Engineer: The target is the DUF3194 domain-containing protein from Candidatus Methanosuratincola: MPPLLSRKEIEEICLAGENAAREYVLSALDRHLIRSLNVRVTSEQSPAGLDFNADVEIQVDPIVDMDLERLAEAAADHALEVIDEKVRAKRVA

The starting nanobody, numbered sequentially, is: QVQLQESGGGLVQAGGSLRLSCAASGNIGSNDEMGWYRQAPGKEREFVASITWGGIAHYADSVKGRFTISRDNAKNTVYLQMNSLKPEDTAVYYCAVFKFILGSSLSLKDYWGQGTQVTVSS

Here is the predicted structure of the unmutated complex.
């Protein structure tokens, strides 16, 4: 059976996940304190299924005193939650 | 692994009714969805109905009010009651299970039945 999601739809979903992760970080940190924000959402189609991964890397001004690893993990988790929601919506549309 | 077996298809006159069943083997969990899709000759496969573990149903506009999806979680079985059938409902109907595993990544696995033919004569 061919998959229900096209390559274009998968790319759109990944982009939505990336944007969600960026917005999550920006809600927690002033933009001027962020030296770099790298968000990477990837997908893989295989016989085992379709998998999505999200990686977030944050570099900030040294004055920032917070757990950046937890923030990055939370942002990545949020991306995957948005991806889950959009995948489910596509299957009923 | 999930295996799906549809039953209940056949030939019926317009205005009639059919009830499709789909028995799933394997583990179907609370995050998983079950549904029905159909494909007429020369057309793309289209969504018909879906149901969550908790019983929340969604329907394509073309079948709302005529079709009812239900599930028996104890039997791992999903049903499609099709009333007021029309010739345009003629298609192969496929049962599907969509497994969603959300953790450090999101994994999706789709399982499909072999399909059952529904033919509605005018």
């Amino acid at each position: 059976m061919p998959p229900l999601l096209s390559r274009k739809e998968i790319e759109e979903i990944c982009l939505a996940g990336e944007n969600a992760a960026r917005e999550y970080v920006l809600s927690a940190l002033d933009r001027h304190l962020i030296r770099s924000l790298n968000v990477r959402v990837t997908s893989e189609q295989s016989p085992a299924g379709l998998d999505f991964n999200a990686d977030v890397e944050i570099q900030v001004d040294p004055i920032v005193d917070m757990d950046l690893e937890r923030l990055a993990e939370a942002a990545a988790d949020h991306a995957l939650e948005v991806i889950d929601e959009k995948v489910r919506a596509k299957r009923v549309a | 692994q999930v295996q799906l077996q549809e039953s209940g298809g056949g030939l019926v006159q317009a205005g009639g009714s059919l009830r499709l069943s789909c028995a799933a083997s394997g583990n179907i969990g609370s995050n998983d969805e079950m549904g029905w899709y159909r494909q007429a000759p020369g057309k793309e496969r289209e969504f018909v109905a879906s149901i969550t573990w908790g019983g929340i149903a969604h329907y394509a506009d073309s079948v709302k009010g005529r079709f009812t999806i239900s599930r028996d979680n104890a039997k791992n079985t999903v049903y499609l009651q099709m009333n007021s059938l029309k010739p345009e409902d003629t298609a192969v109907y496929y049962c599907a299970v969509f497994k969603f595993i959300l953790g450090s990544s999101l994994s999706l696995k789709d399982y499909w039945g072999q399909g059952t033919q529904v033919t509605v004569s005018s």

Analyst: Every structure and binding outcome here comes from prediction, not measurement.

Engineer: Is binding lower or higher after Glu33Asp, Ser105Leu and Lys109Ala in the binder?

Analyst: Far lower, by prediction. Glu33 in CDR1 starts with a salt bridge to target Arg88. In CDR3, Ser105 grazes the target and Lys109 rests against target Ala48. The shorter aspartate may miss the bridge, but the variant has no reliable modelled complex to show this.

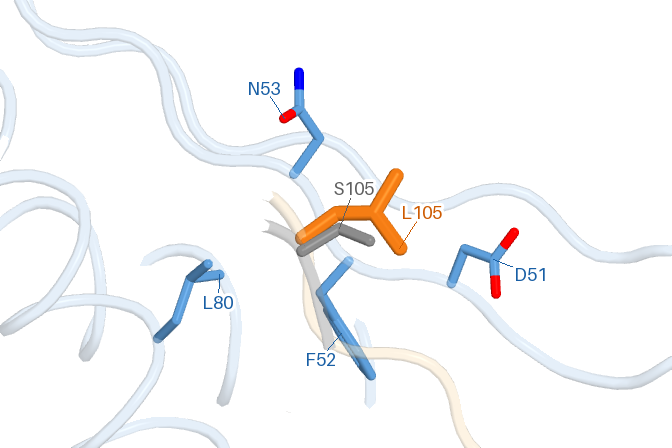
Ser105Leu near target Asp51, Phe52, Asn53 and Leu80, with the old side chain gray, the new one orange and target residues blue. Dashes in these pictures mark polar contacts in a single prediction; the text follows the consensus of the predictions, so the two can differ.

Engineer: Are Phe98Tyr, Gly103Ile and Asp110Trp likely to make the binder stickier?

Analyst: No, it is predicted to be much less sticky. In the original CDR3, Phe98 contacts target Leu4 and Arg91, Gly103 skims target Leu80, and Asp110 pairs with target Arg91. Added bulk or lost charge could be responsible, but the new contacts are uncertain.

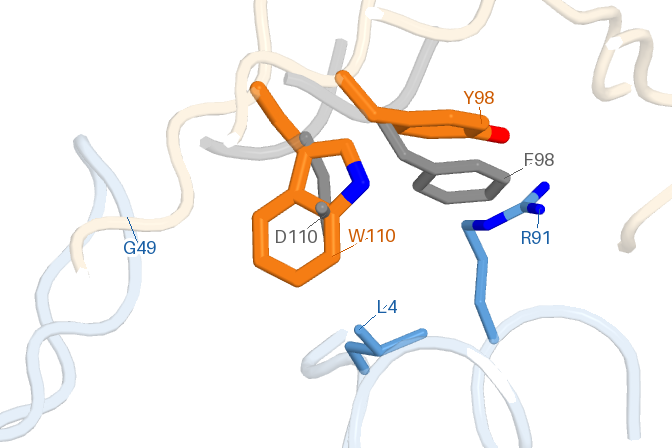
Asp110Trp and Phe98Tyr with target Leu4, Gly49 and Arg91.

Engineer: Can you tell me whether Leu102His improves or worsens binding?

Analyst: It improves predicted binding and becomes the running best. This CDR3 leucine lies against target Leu80, whereas histidine contacts target Asp84 and hydrogen-bonds to it. A polar ring plausibly suits this acidic stretch of helix. Binder Arg45 also gains a hydrogen bond to the backbone of target Pro2.

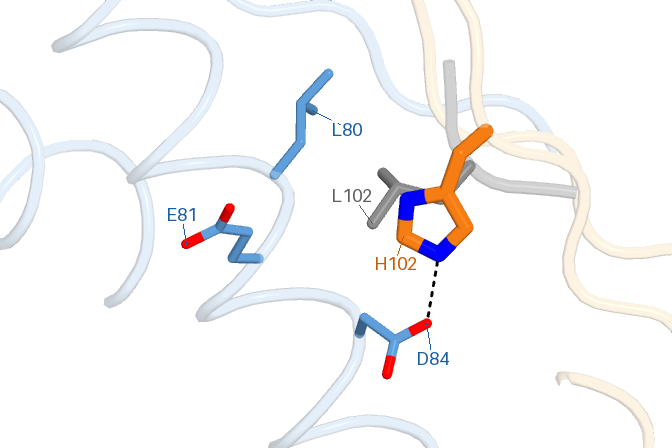
Leu102His with target Leu80, Glu81 and Asp84.

Engineer: Is binding lower or higher after Ser50Leu, Phe98Ile and Leu106Tyr?

Analyst: Higher in the prediction, so all three carry forward. In CDR2, leucine reaches target Arg91 and Val92, where serine only brushes the valine. Binder Ile98 keeps target Arg91 but gives up Leu4. In CDR3, Tyr106 retains the leucine's contacts, adding target Val87 and a hydrogen bond to target Asp84. A ring tipped with a hydroxyl seems suited to this hydrophobic patch with an acidic edge, though no single change can take the credit.

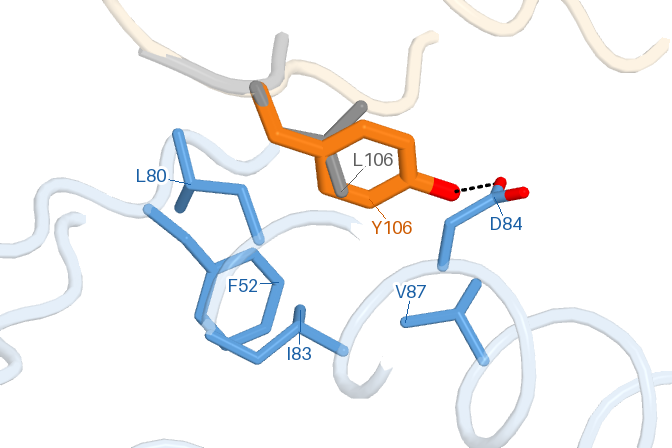
Leu106Tyr with target Phe52, Leu80, Ile83, Asp84 and Val87.

Engineer: Are Asn31Gln and Ser107Gly likely to make it stickier?

Analyst: No, far less sticky in the model. Gln31 in CDR1 turns a faint contact with target Arg88 into a hydrogen bond, but Gly107 in CDR3 loses serine's bond to target Asp51. Glycine may also loosen the segment that pairs with the target's strand, though the two changes are not separated.

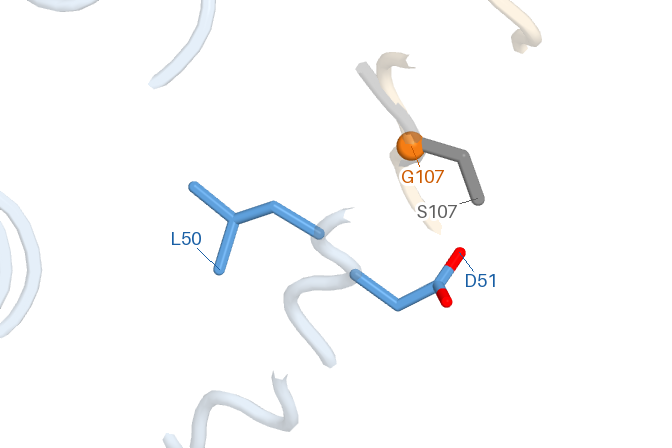
Ser107Gly with target Leu50 and Asp51.

Engineer: Does Ser107Lys improve or worsen binding?

Analyst: Neither; the prediction looks neutral, so serine stays. Lysine lies against target Asp51 without serine's hydrogen bond, while binder Ser105 picks up a bond to that aspartate, perhaps compensating. The bond from position 107 itself therefore seems dispensable.

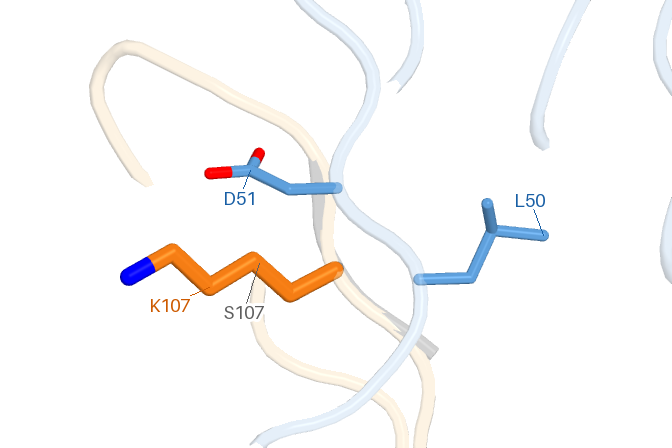
Ser107Lys with target Leu50 and Asp51.

Engineer: Is binding lower or higher after Tyr106His?

Analyst: Predicted binding is far lower. Histidine keeps the backbone bond to target Phe52 and a hydrogen bond to target Asp84, but loses the packing against both, and against target Ile83 and Val87. Hydrogen bonds apparently cannot make up for a smaller, more polar ring on this patch.

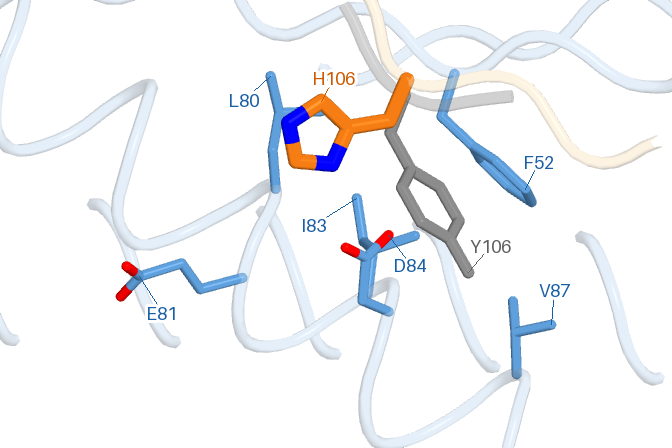
Tyr106His with target Phe52, Leu80, Ile83, Asp84 and Val87.

Engineer: Would Phe100Ile, Tyr106Asn and Leu108Val make the binder stickier?

Analyst: No, it is expected to be much less sticky. In the running best, binder Phe100 leans on target Arg88 and Arg91, binder Tyr106 covers the hydrophobic patch, and binder Leu108 meets target Leu50 and Val87. Shrinking all three probably strips away CDR3 packing, although the variant cannot be placed reliably.

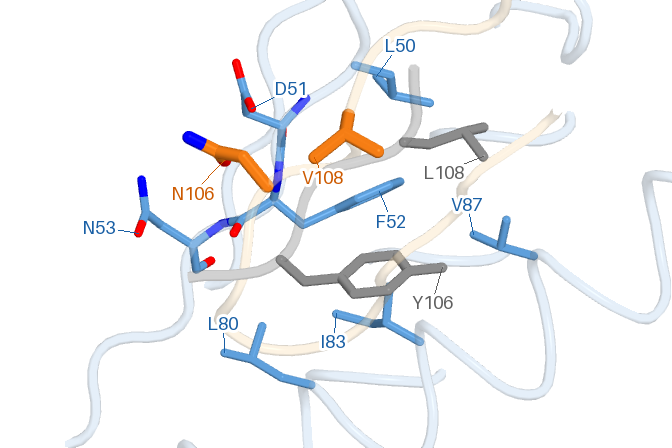
Tyr106Asn and Leu108Val laid onto the earlier design's pose, with target Leu50, Phe52, Ile83 and Val87.

Engineer: Do His102Leu, Ser104Arg and Lys109Tyr improve or worsen binding?

Analyst: Neither; computed binding is about the same, and none is kept. Binder Leu102 trades target Asp84 for Leu80, position 104 remains at the fringe, and binder Tyr109 firms up a light contact with target Ala48 and Gly49. Gains and losses across CDR3 may cancel.

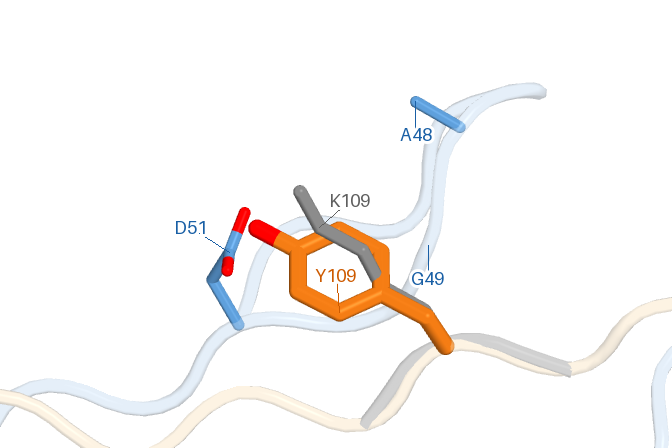
Lys109Tyr with target Ala48, Gly49 and Asp51.

Engineer: Is binding lower or higher after Ser105Tyr and Tyr106Phe?

Analyst: Essentially the same by prediction, so the running best stands. Phenylalanine keeps most of tyrosine's packing but loses the hydrogen bond to target Asp84, which binder His102 now supplies. Binder position 105, previously peripheral, settles against target Asp51. This suggests the large ring at 106 matters more than its hydroxyl.

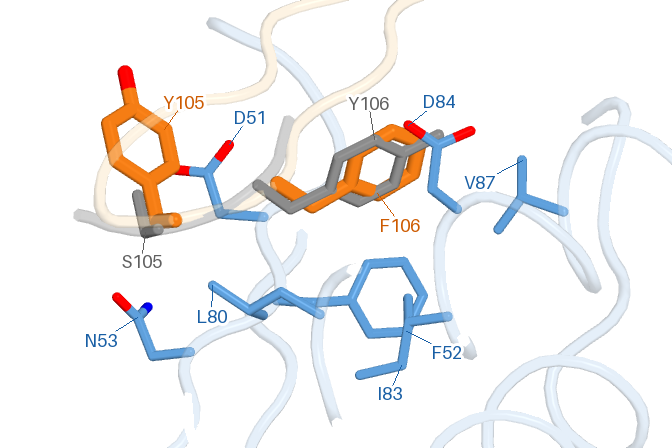
Tyr106Phe and Ser105Tyr with target Asp51, Phe52, Ile83, Asp84 and Val87.

Engineer: Are His58Tyr and Ile98Phe likely to make it stickier?

Analyst: No, far less sticky as modelled. Tyr58 in CDR2 keeps target Val92 and adds Arg88, while binder Phe98 keeps target Arg91 and adds Leu4. However, binder Tyr37 loses target Leu4, and binder Leu50 loses target Arg91. The larger rings may displace neighbours, but the contacts hardly explain so large a drop.

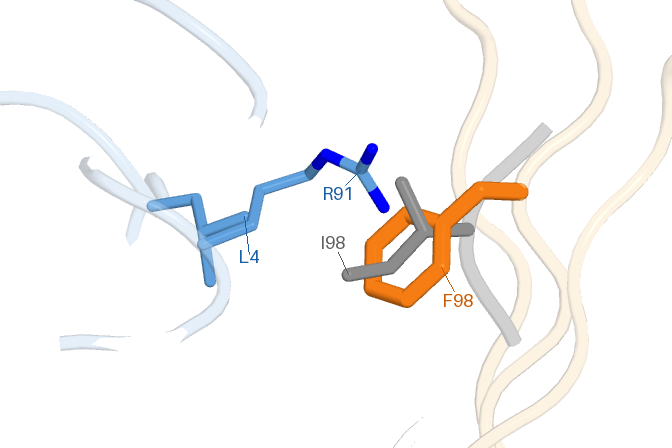
Ile98Phe with target Leu4 and Arg91.

Engineer: Can you tell me whether Tyr106Arg improves or worsens binding?

Analyst: It sharply worsens predicted binding, and no dependable complex emerges. Arginine could in principle pair with target Asp84, but a flexible, charged chain is probably a poor substitute for a ring against target Phe52, Ile83 and Val87.

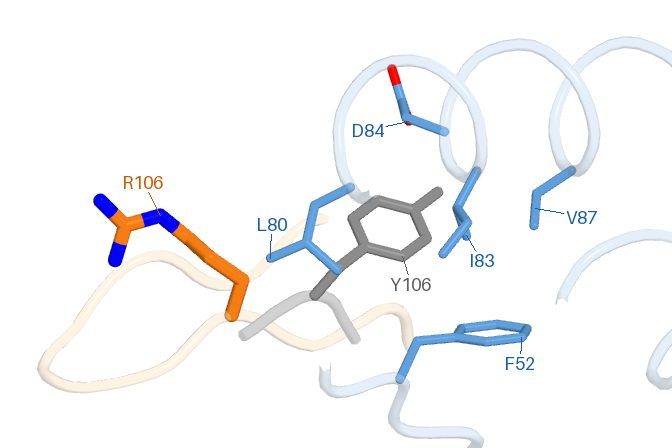
Tyr106Arg laid onto the earlier design's pose, with target Phe52, Leu80, Ile83, Asp84 and Val87.

Engineer: Is binding lower or higher after Leu50Ser, His102Arg and Asp110Gln in the binder?

Analyst: Much lower, the prediction says. Binder Arg102 swaps target Asp84 for a salt bridge to target Asp77, and binder Gln110 moves closer to target Leu4. But serine largely lets go of target Arg91 and Val92, and framework Tyr37 and Arg45 lose their hydrogen bonds to the target's backbone. Those losses may outweigh the new bridge.

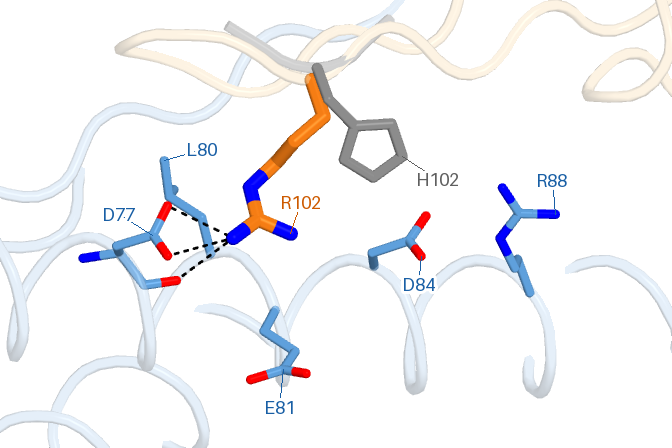
His102Arg with target Asp77, Leu80, Glu81 and Asp84.

Engineer: Would Ile98Phe with His102Leu make the binder stickier?

Analyst: No, it is predicted to be about unchanged, and neither is kept. Binder position 98 shifts from target Arg91 to Leu4, and 102 from target Asp84 to Leu80. Both restore starting residues, so histidine's earlier advantage may depend on its surroundings, and phenylalanine at 98 is not always costly.

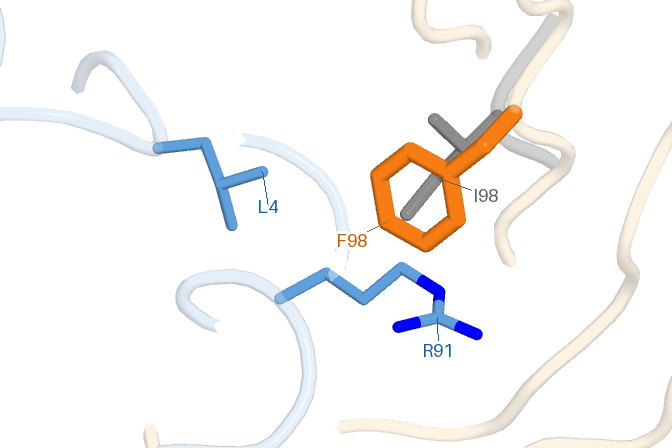
Ile98Phe with target Leu4 and Arg91.

Engineer: Do Glu33Leu, Ile98Leu and Ser105Arg improve or worsen binding?

Analyst: They greatly worsen computed binding. Binder Leu98 still touches target Arg91, and binder Arg105 makes firmer contact with target Asn53. Leucine at 33, though, forfeits salt bridges to target Arg88 and Arg91. The lost charge pairing is the likeliest cause, although it is not isolated.

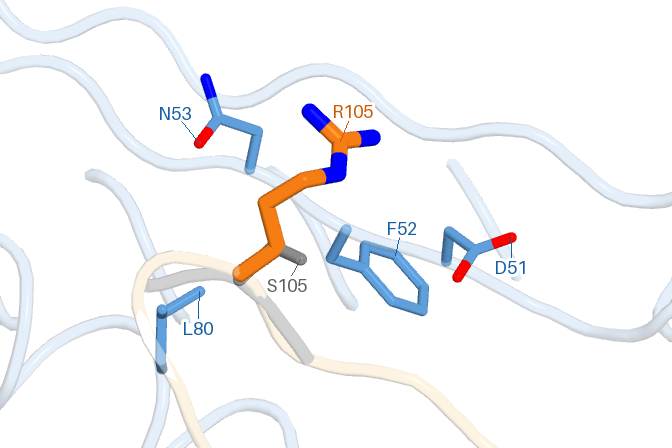
Ser105Arg with target Asp51, Phe52, Asn53 and Leu80.

Engineer: Is binding lower or higher after Phe100Met and Asp110Glu?

Analyst: Higher by prediction, making this the running best. Methionine keeps target Arg88 and Arg91 and adds Val87. Aspartate by now only grazes target Leu4, whereas glutamate packs against target Pro3 and Leu4 and hydrogen-bonds to the latter's backbone. Flexibility and reach may both help. Binder His102 also moves from target Asp84 to bond with target Asp77.

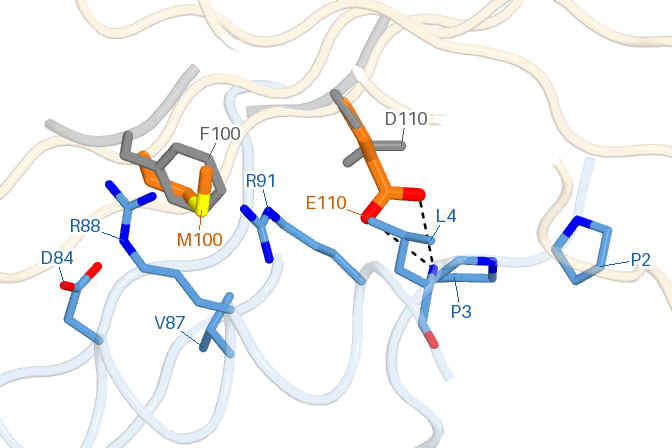
Phe100Met and Asp110Glu with target Pro3, Leu4, Val87, Arg88 and Arg91.

Engineer: Is Gly103Gln likely to make it stickier?

Analyst: No, expected binding is about unchanged, so glycine stays. Either residue only skims target Leu80, suggesting this CDR3 position offers a side chain little to grip.

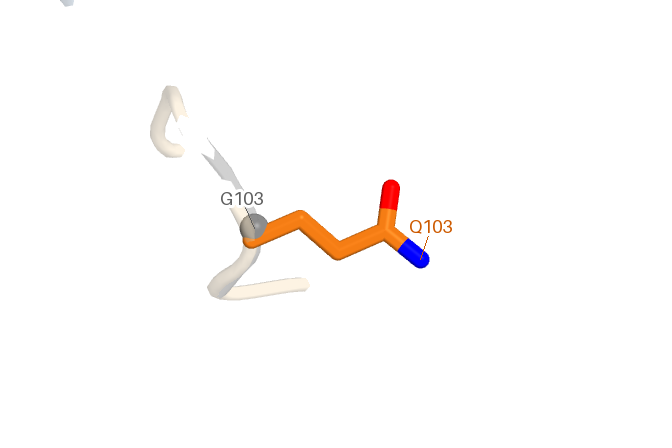
Gly103Gln, with no target residue close enough to be drawn.

Engineer: Which design is best overall?

Analyst: The one carrying Ser50Leu, Phe98Ile, Phe100Met, Leu102His, Leu106Tyr and Asp110Glu. It has a confidently modelled interface and is predicted to bind far better than the start.

Its sequence is: QVQLQESGGGLVQAGGSLRLSCAASGNIGSNDEMGWYRQAPGKEREFVALITWGGIAHYADSVKGRFTISRDNAKNTVYLQMNSLKPEDTAVYYCAVIKMIHGSSYSLKEYWGQGTQVTVSS

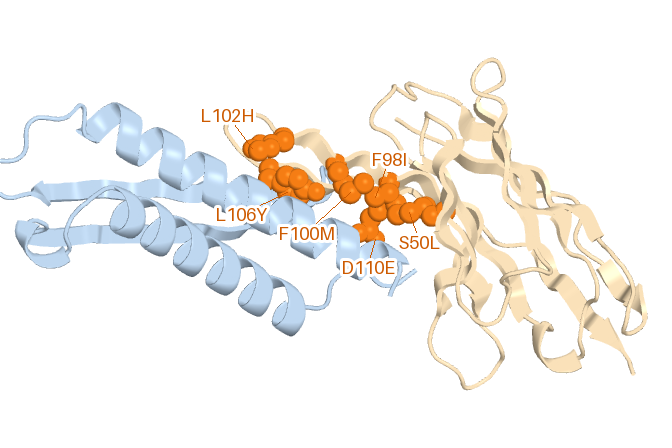
The whole final complex, with the target pale blue, the binder pale orange and side chains that differ from the start as orange spheres.

Engineer: What does this target want from a binder?

Analyst: The predictions favor a CDR3 whose backbone at 106 and 108 pairs with target Phe52 and Leu50. The clearest preference is for tyrosine or phenylalanine at 106, covering target Phe52, Ile83 and Val87, with binder Leu108 alongside. Histidine at 102 can help beside the helix's acidic residues.

With less certainty, since the changes come in groups, they favor binder Glu33 facing target Arg88 and Arg91, hydrophobic side chains at binder 50, 98 and 100, and binder Glu110 reaching the target's N-terminal loop. Framework Tyr37, Arg45 and Trp112 also hold that loop.

They disfavor histidine or arginine at 106, and variants that shorten or neutralize binder Glu33, put glycine at 107, or shrink several of CDR3's hydrophobic side chains together.